The starting design is a 63-residue minibinder, a long N-terminal loop followed by two helices, set against a helical face of a DinB family protein from Planctomycetota.

Target sequence: MKQPDPGHIDNILQQLDFGPKLVVPLVREVPAAILKRRPAPGVWSAHEHACHLPAVQPLMMTRLEYILSDPAPVIEPYEPANDDPDDALLKVDLDEAMERFSRERRAMLDHLRKLTPEEWSITAEHGEYSHYSVFIMFRHIALHDLYHAYRIEQRLLNKDWADAR

Starting design: SSSFFFEFDFDYDEEEVRVLERLLRRLEEEIEELGPDAKFERELYDFLKRVLERVKRNIRKNQ

Modelled complex:
Amino acid sequence: MKQPDPGHIDNILQQLDFGPKLVVPLVREVPAAILKRRPAPGVWSAHEHACHLPAVQPLMMTRLEYILSDPAPVIEPYEPANDDPDDALLKVDLDEAMERFSRERRAMLDHLRKLTPEEWSITAEHGEYSHYSVFIMFRHIALHDLYHAYRIEQRLLNKDWADAR
Amino acid sequence: SSSFFFEFDFDYDEEEVRVLERLLRRLEEEIEELGPDAKFERELYDFLKRVLERVKRNIRKNQ
């Protein structure tokens, strides 16, 4: 089978639409006193997890355009550990980042809705996966949002934060 | 007293409930495929299940 089922594509679009609807209200509930607090050296704060998402969203769109245009695309694994060596995410304004995340996700979805089933099935070579495609890329991106939402929630579940009010 | 989880409920409707339910089913399938190696997937599943339970409670409260 060359093409993903249309219902499976629609499910991914709905999951991508859901990401900002979970992340944005979640991070906005984090008390200011702990928002940028890291639980350990080299471990991101809630703020960093949230601001990372709009920071990498343009890279995901660049990857899409590469896969759509190149006759034999080769994708290198993303390495989060090298993502923010100068702690630049701590300097990003949260409200601006969350507005950008939501707005640019809507633009991404508008673009994805125009893709044909053939375009969704286009494959790329990937160093870590035996099979990789536009469909699989966005399936992974939908979970990527949720991974960071979970990490934000973990920062709130630390017992030391419960009495920070 | 302090709450272990967020004080405010998420403002979702039935469409978001269905999205969350599909995500949980997707994670169940991945957990089954990965078996003992699915540690992160189980943590994420538990997280999203808590989110779903709060969303359903909030919807019933708001009718």

The binder's loop lays Phe10 on target Leu22, Pro25 and Leu26. Its first helix crosses target Gln14, Gln15 and Phe18, while its second brings Phe47 against target Leu22, Ala149, Tyr150 and Glu153. All structures and judgements of binding here are computed, and none has been tested experimentally. Each round edits the binder and is compared with the incumbent, the best design so far.

## Round 1: S1G

Ser1, at the tip of the binder's loop, has no steady contact with the target. S1G is predicted to be neutral. Glycine makes no contact either, and the starting design stays.

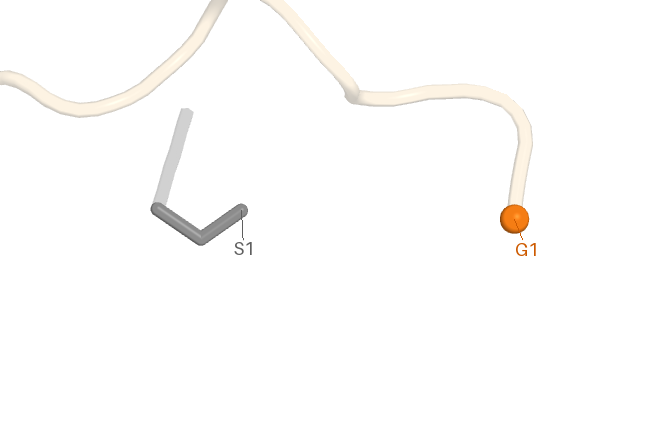
S1G, with the old binder laid onto the new pose, the old side chain gray and the new orange; no target residue (blue in close-ups) is near enough to draw. Throughout, dashed lines are the polar contacts of just the one model drawn; the description keeps to bonds found in a majority of the models.

## Round 2: F6Q/F47Y/R50M

Phe6 has no steady partner, Phe47 sits among target Leu22, Ala149, Tyr150 and Glu153, and Arg50 forms a salt bridge with that glutamate. The variant is expected to be a much weaker binder and cannot be placed reliably. Burying a hydroxyl or losing the bridge could be costly, but the edits cannot be separated.

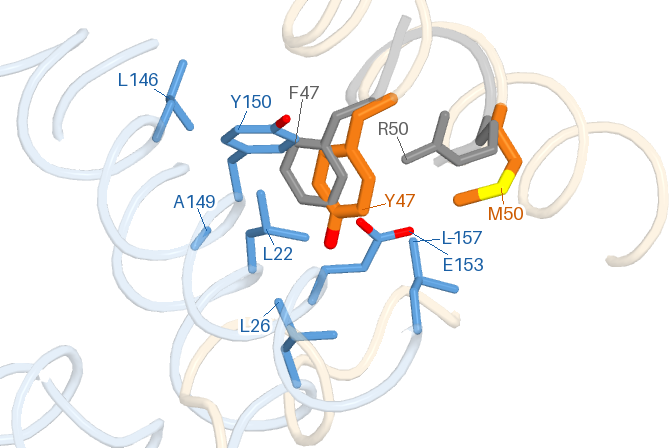
F47Y/R50M laid onto the earlier pose, near target Leu22, Ala149, Tyr150 and Glu153.

## Round 3: D9N/L44F

Asp9 makes no lasting contact, while Leu44 rests on target Leu146. Together the edits are predicted to be deleterious. The modelled pose is too uncertain to show why.

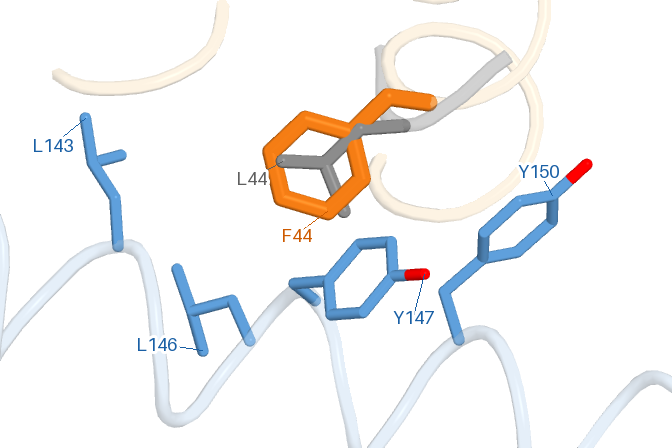
L44F with target Leu143, Leu146, Tyr147 and Tyr150.

## Round 4: R22G/E43K

Arg22 hydrogen-bonds to target Gln14, and Glu43 both leans on and hydrogen-bonds to target Tyr150. This variant is expected to be a stronger binder and becomes the incumbent. Gly22 has no steady partner, and Lys43 keeps only the packing on Tyr150. Both hydrogen bonds appear dispensable, though the contacts do not explain the gain.

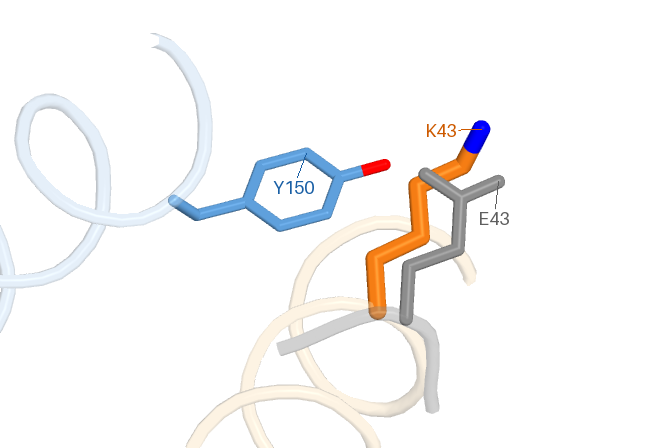
E43K beside target Tyr150.

## Round 5: L23A/R26Q

Leu23 touches target Gln15, Phe18 and Leu146. Arg26 lies against target Arg139 and Leu143, hydrogen-bonding to Gln15 and the Arg139 backbone. The pair is predicted to be strongly deleterious and is dropped. Both replacements reach only Gln15, so the simultaneous loss of packing may be responsible in this background.

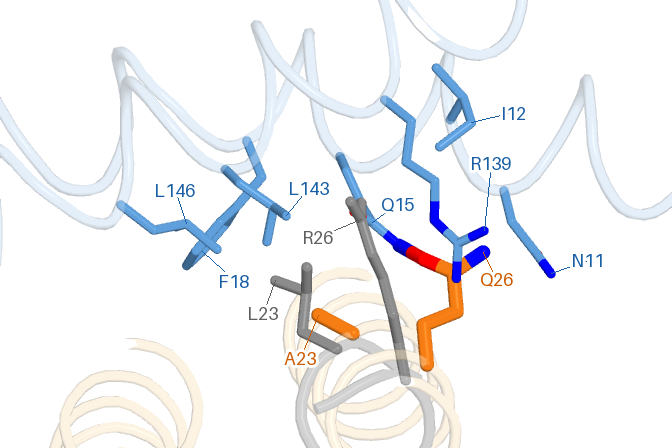
L23A/R26Q with target Gln15, Phe18, Arg139, Leu143 and Leu146.

## Round 6: F5Y/V19A/L23A

Phe5 has no stable contact, Val19 meets target Gln14, Gln15 and Phe18, and Leu23 again starts against Gln15, Phe18 and Leu146. The combination is predicted to be beneficial and is carried forward. Tyr5 reaches target Leu156, Ala19 keeps both glutamines, and Ala23 only grazes the surface. The backbone of binder Arg18 gains a hydrogen bond to target Asn11, suggesting that two smaller side chains together let the helix settle closer. No edit can be credited alone, but L23A is evidently tolerable in this company.

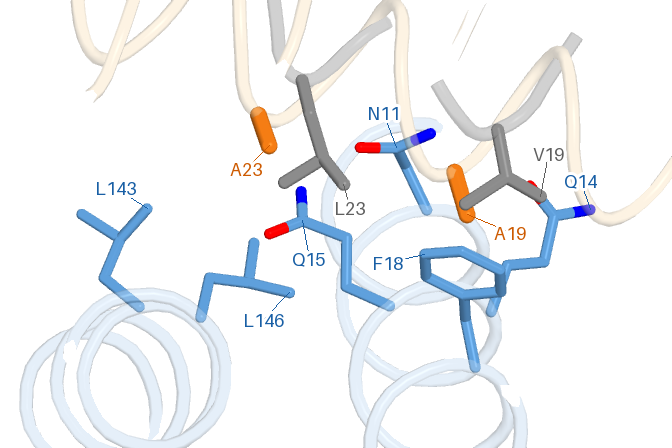
V19A/L23A facing target Asn11, Gln14, Gln15, Phe18 and Leu146.

## Round 7: E16D

Glu16 touches target Phe18 and forms a salt bridge with Lys21, close to the like-charged Asp17. The E16D variant is expected to be a stronger binder, making it the new incumbent. Aspartate keeps those interactions and adds packing against target Lys21, as does binder Tyr12. The shorter acid probably allows a snugger fit around the lysine.

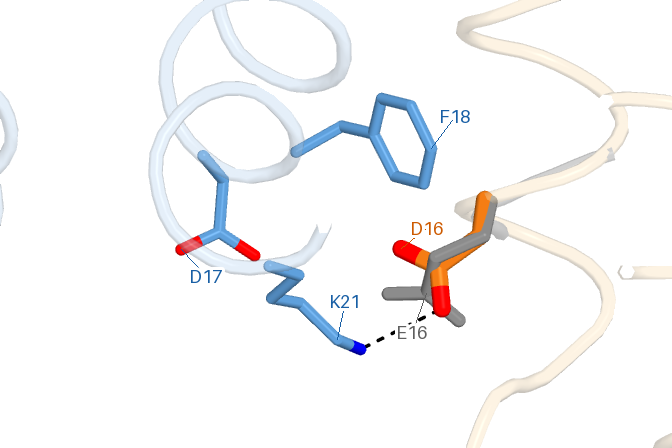
E16D among target Asp17, Phe18 and Lys21.

## Round 8: L44F

Leu44 now lies against target Tyr147 and Tyr150. Alone, L44F is predicted to be neutral and is not kept. The ring also reaches target Leu143 and Leu146, so there seems to be room here, but filling it brings no evident advantage.

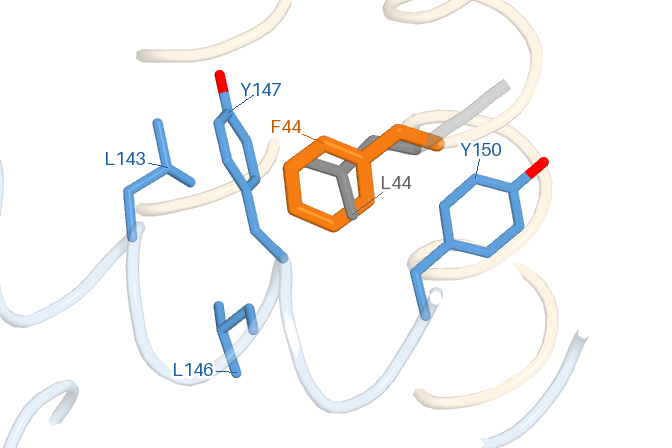
L44F against target Leu143, Leu146, Tyr147 and Tyr150.

## Round 9: A19T

In the incumbent, Ala19 nestles against target Gln14, Gln15 and Phe18. With threonine, the design is expected to be a much weaker binder. Thr19 misses Phe18, and the backbone hydrogen bond from binder Arg18 to target Asn11 disappears. A branched side chain likely pushes the helix off its close seat.

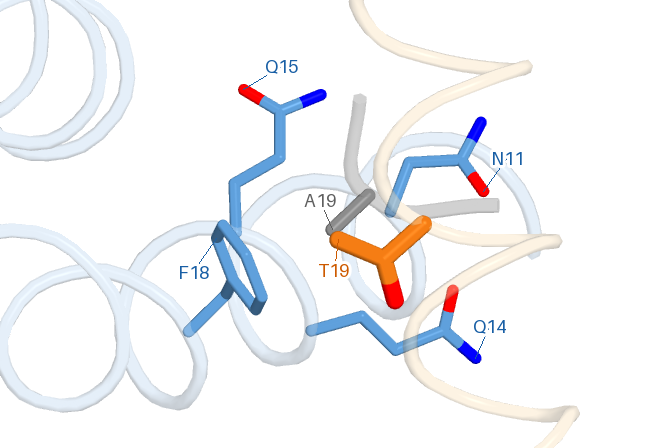
A19T with target Asn11, Gln14, Gln15 and Phe18.

## Round 10: R26Q/L27V/L44F

Arg26 contacts target Leu143 and the like-charged Arg139, Leu27 brushes Leu143, and Leu44 meets Tyr147 and Tyr150. The predicted effect is neutral, so the incumbent stands. Gln26 hydrogen-bonds to target Gln15, Val27 rests on Leu143, and Phe44 again spreads wider. These gains may be offset by Gln26 leaving Leu143 and binder Ala19 leaving target Phe18.

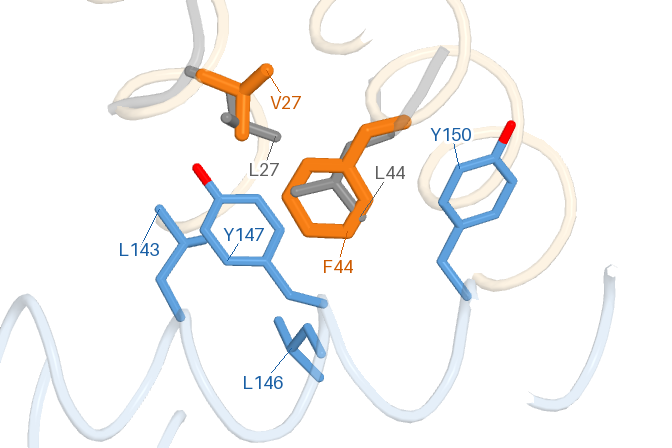
L27V/L44F beside target Leu143, Leu146, Tyr147 and Tyr150.

## Round 11: E15L/A19N

Glu15 sits near target Asp17, and Ala19 against Gln14, Gln15 and Phe18. Changing both is predicted to be highly deleterious, and no dependable pose emerges. Crowding at position 19 would fit round 9, although Leu15 may contribute.

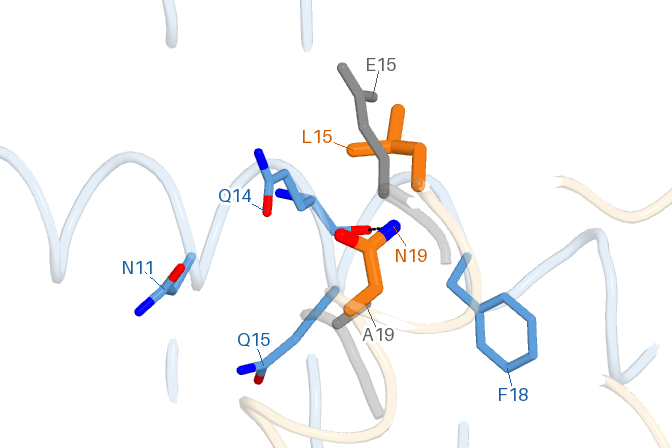
E15L/A19N near target Asn11, Gln14, Gln15 and Phe18.

## Round 12: A19V/A23Y/E30L

Ala19 occupies the same niche, Ala23 skims target Gln15, Leu143 and Leu146, and Glu30 just reaches Leu143. A far weaker binder is expected from these edits. Val19 keeps the alanine's partners, Tyr23 presses on the three residues previously skimmed, and Leu30 has no steady contact. The hydrogen bond to target Asn11 is lost again, consistent with added bulk propping the helix away.

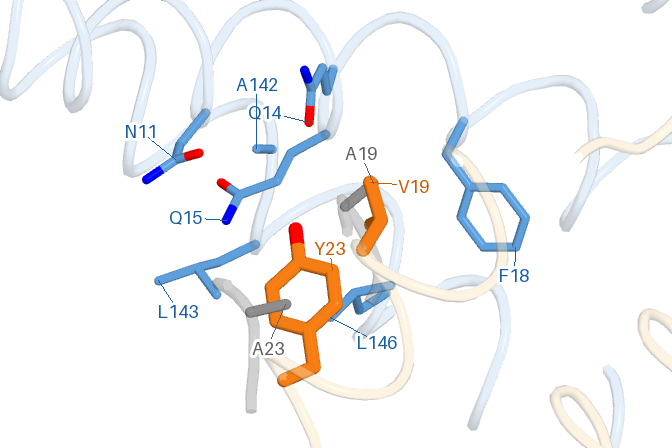
A19V/A23Y facing target Asn11, Gln14, Gln15, Phe18, Leu143 and Leu146.

## Round 13: K43W

Lys43 lies along target Tyr150. Tryptophan is predicted to be neutral and is not adopted. It touches the same tyrosine, while binder Leu44 trades that contact for target Leu146. The larger surface seems mainly to rearrange the packing.

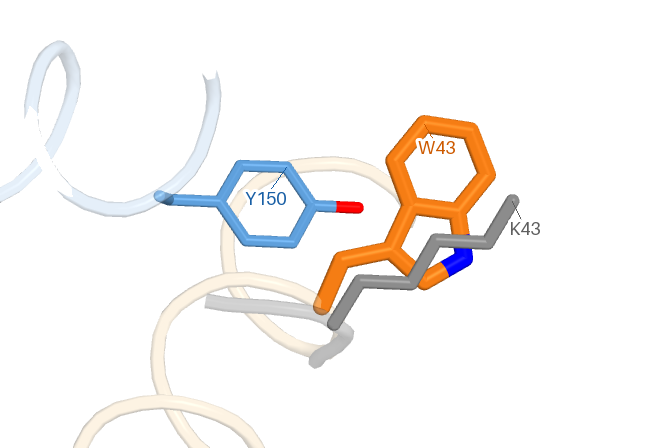
K43W beside target Tyr150.

## Round 14: D9N/R26Q/L44F

Asp9 remains without a partner, Arg26 touches target Arg139 and Leu143, and Leu44 touches Tyr147 and Tyr150. The variant is expected to bind about as well as the incumbent, which stays. Asn9 finds no contact, while Gln26 and Phe44 behave as in round 10. The penalty predicted for D9N/L44F in round 3 thus appears to depend on the surrounding sequence.

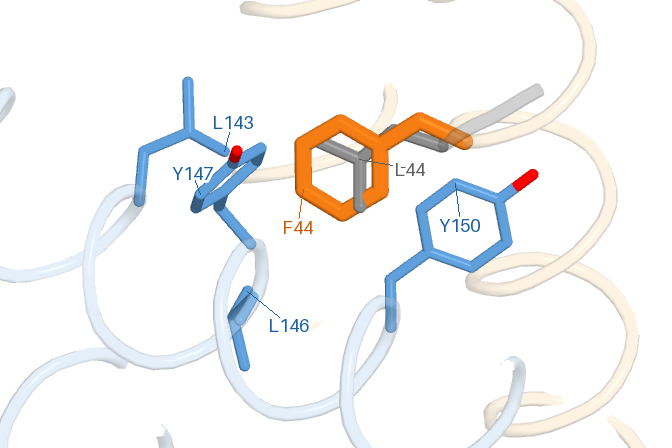
L44F among target Leu143, Leu146, Tyr147 and Tyr150.

## Round 15: R26Q/L27V

Arg26 lies on target Arg139 and Leu143, with Leu27 at the edge of Leu143. These edits are predicted to be neutral and are set aside. Gln26 avoids the like-charge pairing and bonds to target Gln15 but gives up Leu143, perhaps an even trade. Val27 remains marginal.

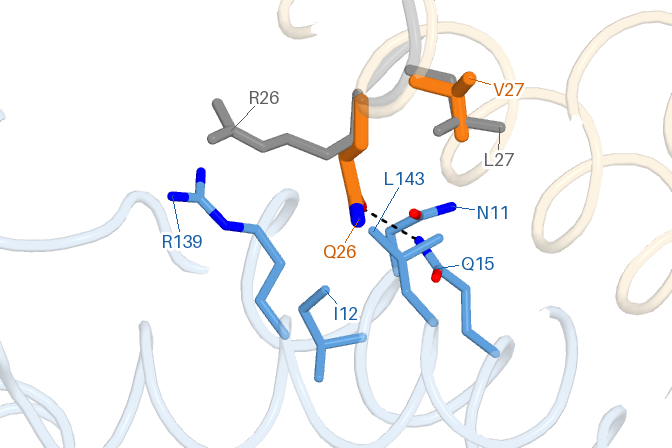
R26Q/L27V with target Gln15, Arg139 and Leu143.

## Round 16: E28K

Glu28 has no regular contact with the target. Reversing its charge is predicted to be neutral, leaving the incumbent in place. Lys28 likewise finds no partner, as suits a position outside the interface.

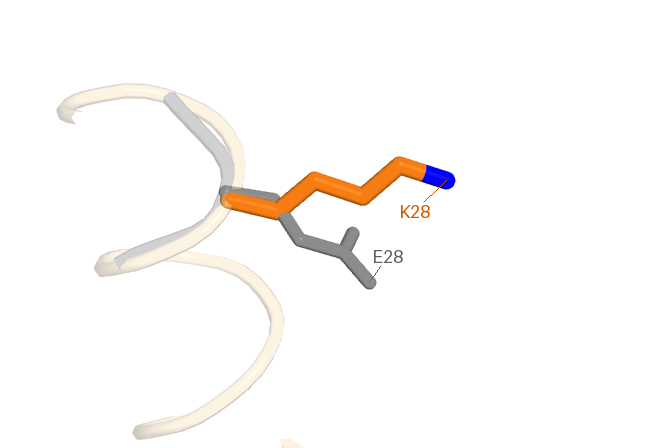
E28K, with no target residue close enough to draw.

## Round 17: S1G/E15S

Ser1 is free of the target, and Glu15 is close to target Asp17. No real change in binding is expected, and neither edit is kept. Gly1 stays free, while Ser15 removes the like-charge pairing and touches target Gln14. That repulsion was probably minor.

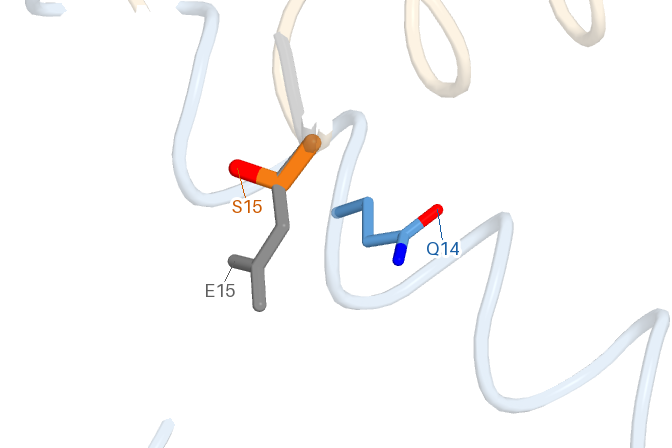
E15S beside target Gln14.

## What the target wants

The best design is the incumbent from round 7, carrying F5Y/E16D/V19A/R22G/L23A/E43K. Its modelled interface is confident, and it is expected to be a much stronger binder than the start.

Final design: SSSFYFEFDFDYDEEDVRALEGALRRLEEEIEELGPDAKFERKLYDFLKRVLERVKRNIRKNQ

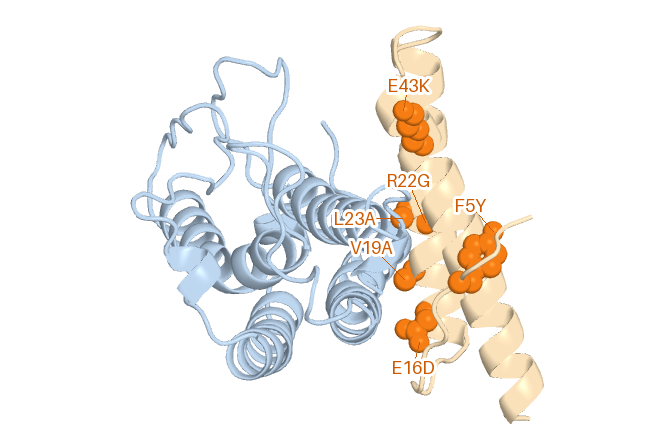
The final complex, target pale blue and binder pale orange, with side chains that differ from the start as orange spheres.

The predictions favor a close approach by the binder's first helix: alanine at 19 against target Gln14, Gln15 and Phe18, accompanied by alanine at 23, and a short acid at 16 paired with target Lys21.

Hydrophobic side chains carry much of the remaining modelled interface, though most were never varied. Binder Phe4, Phe6, Phe8, Phe10 and Tyr12 cover a strip running from target Leu156 and Leu157 past Leu26 and Pro25 to Phe18. Binder Phe40, Leu44, Phe47 and Leu48 cover target Leu146, Tyr147 and Tyr150, and binder Leu20, Val51 and Val55 surround target Phe18. Phe47 and the salt bridge from Arg50 to target Glu153 are best retained, although they were changed only together and alongside a third edit.

In the final background, binder positions 1, 15, 26, 27, 28, 43 and 44 tolerate the neutral substitutions described, with no predicted reward for larger aromatics at 43 or 44. What the predictions most clearly advise against is anything larger than alanine at position 19.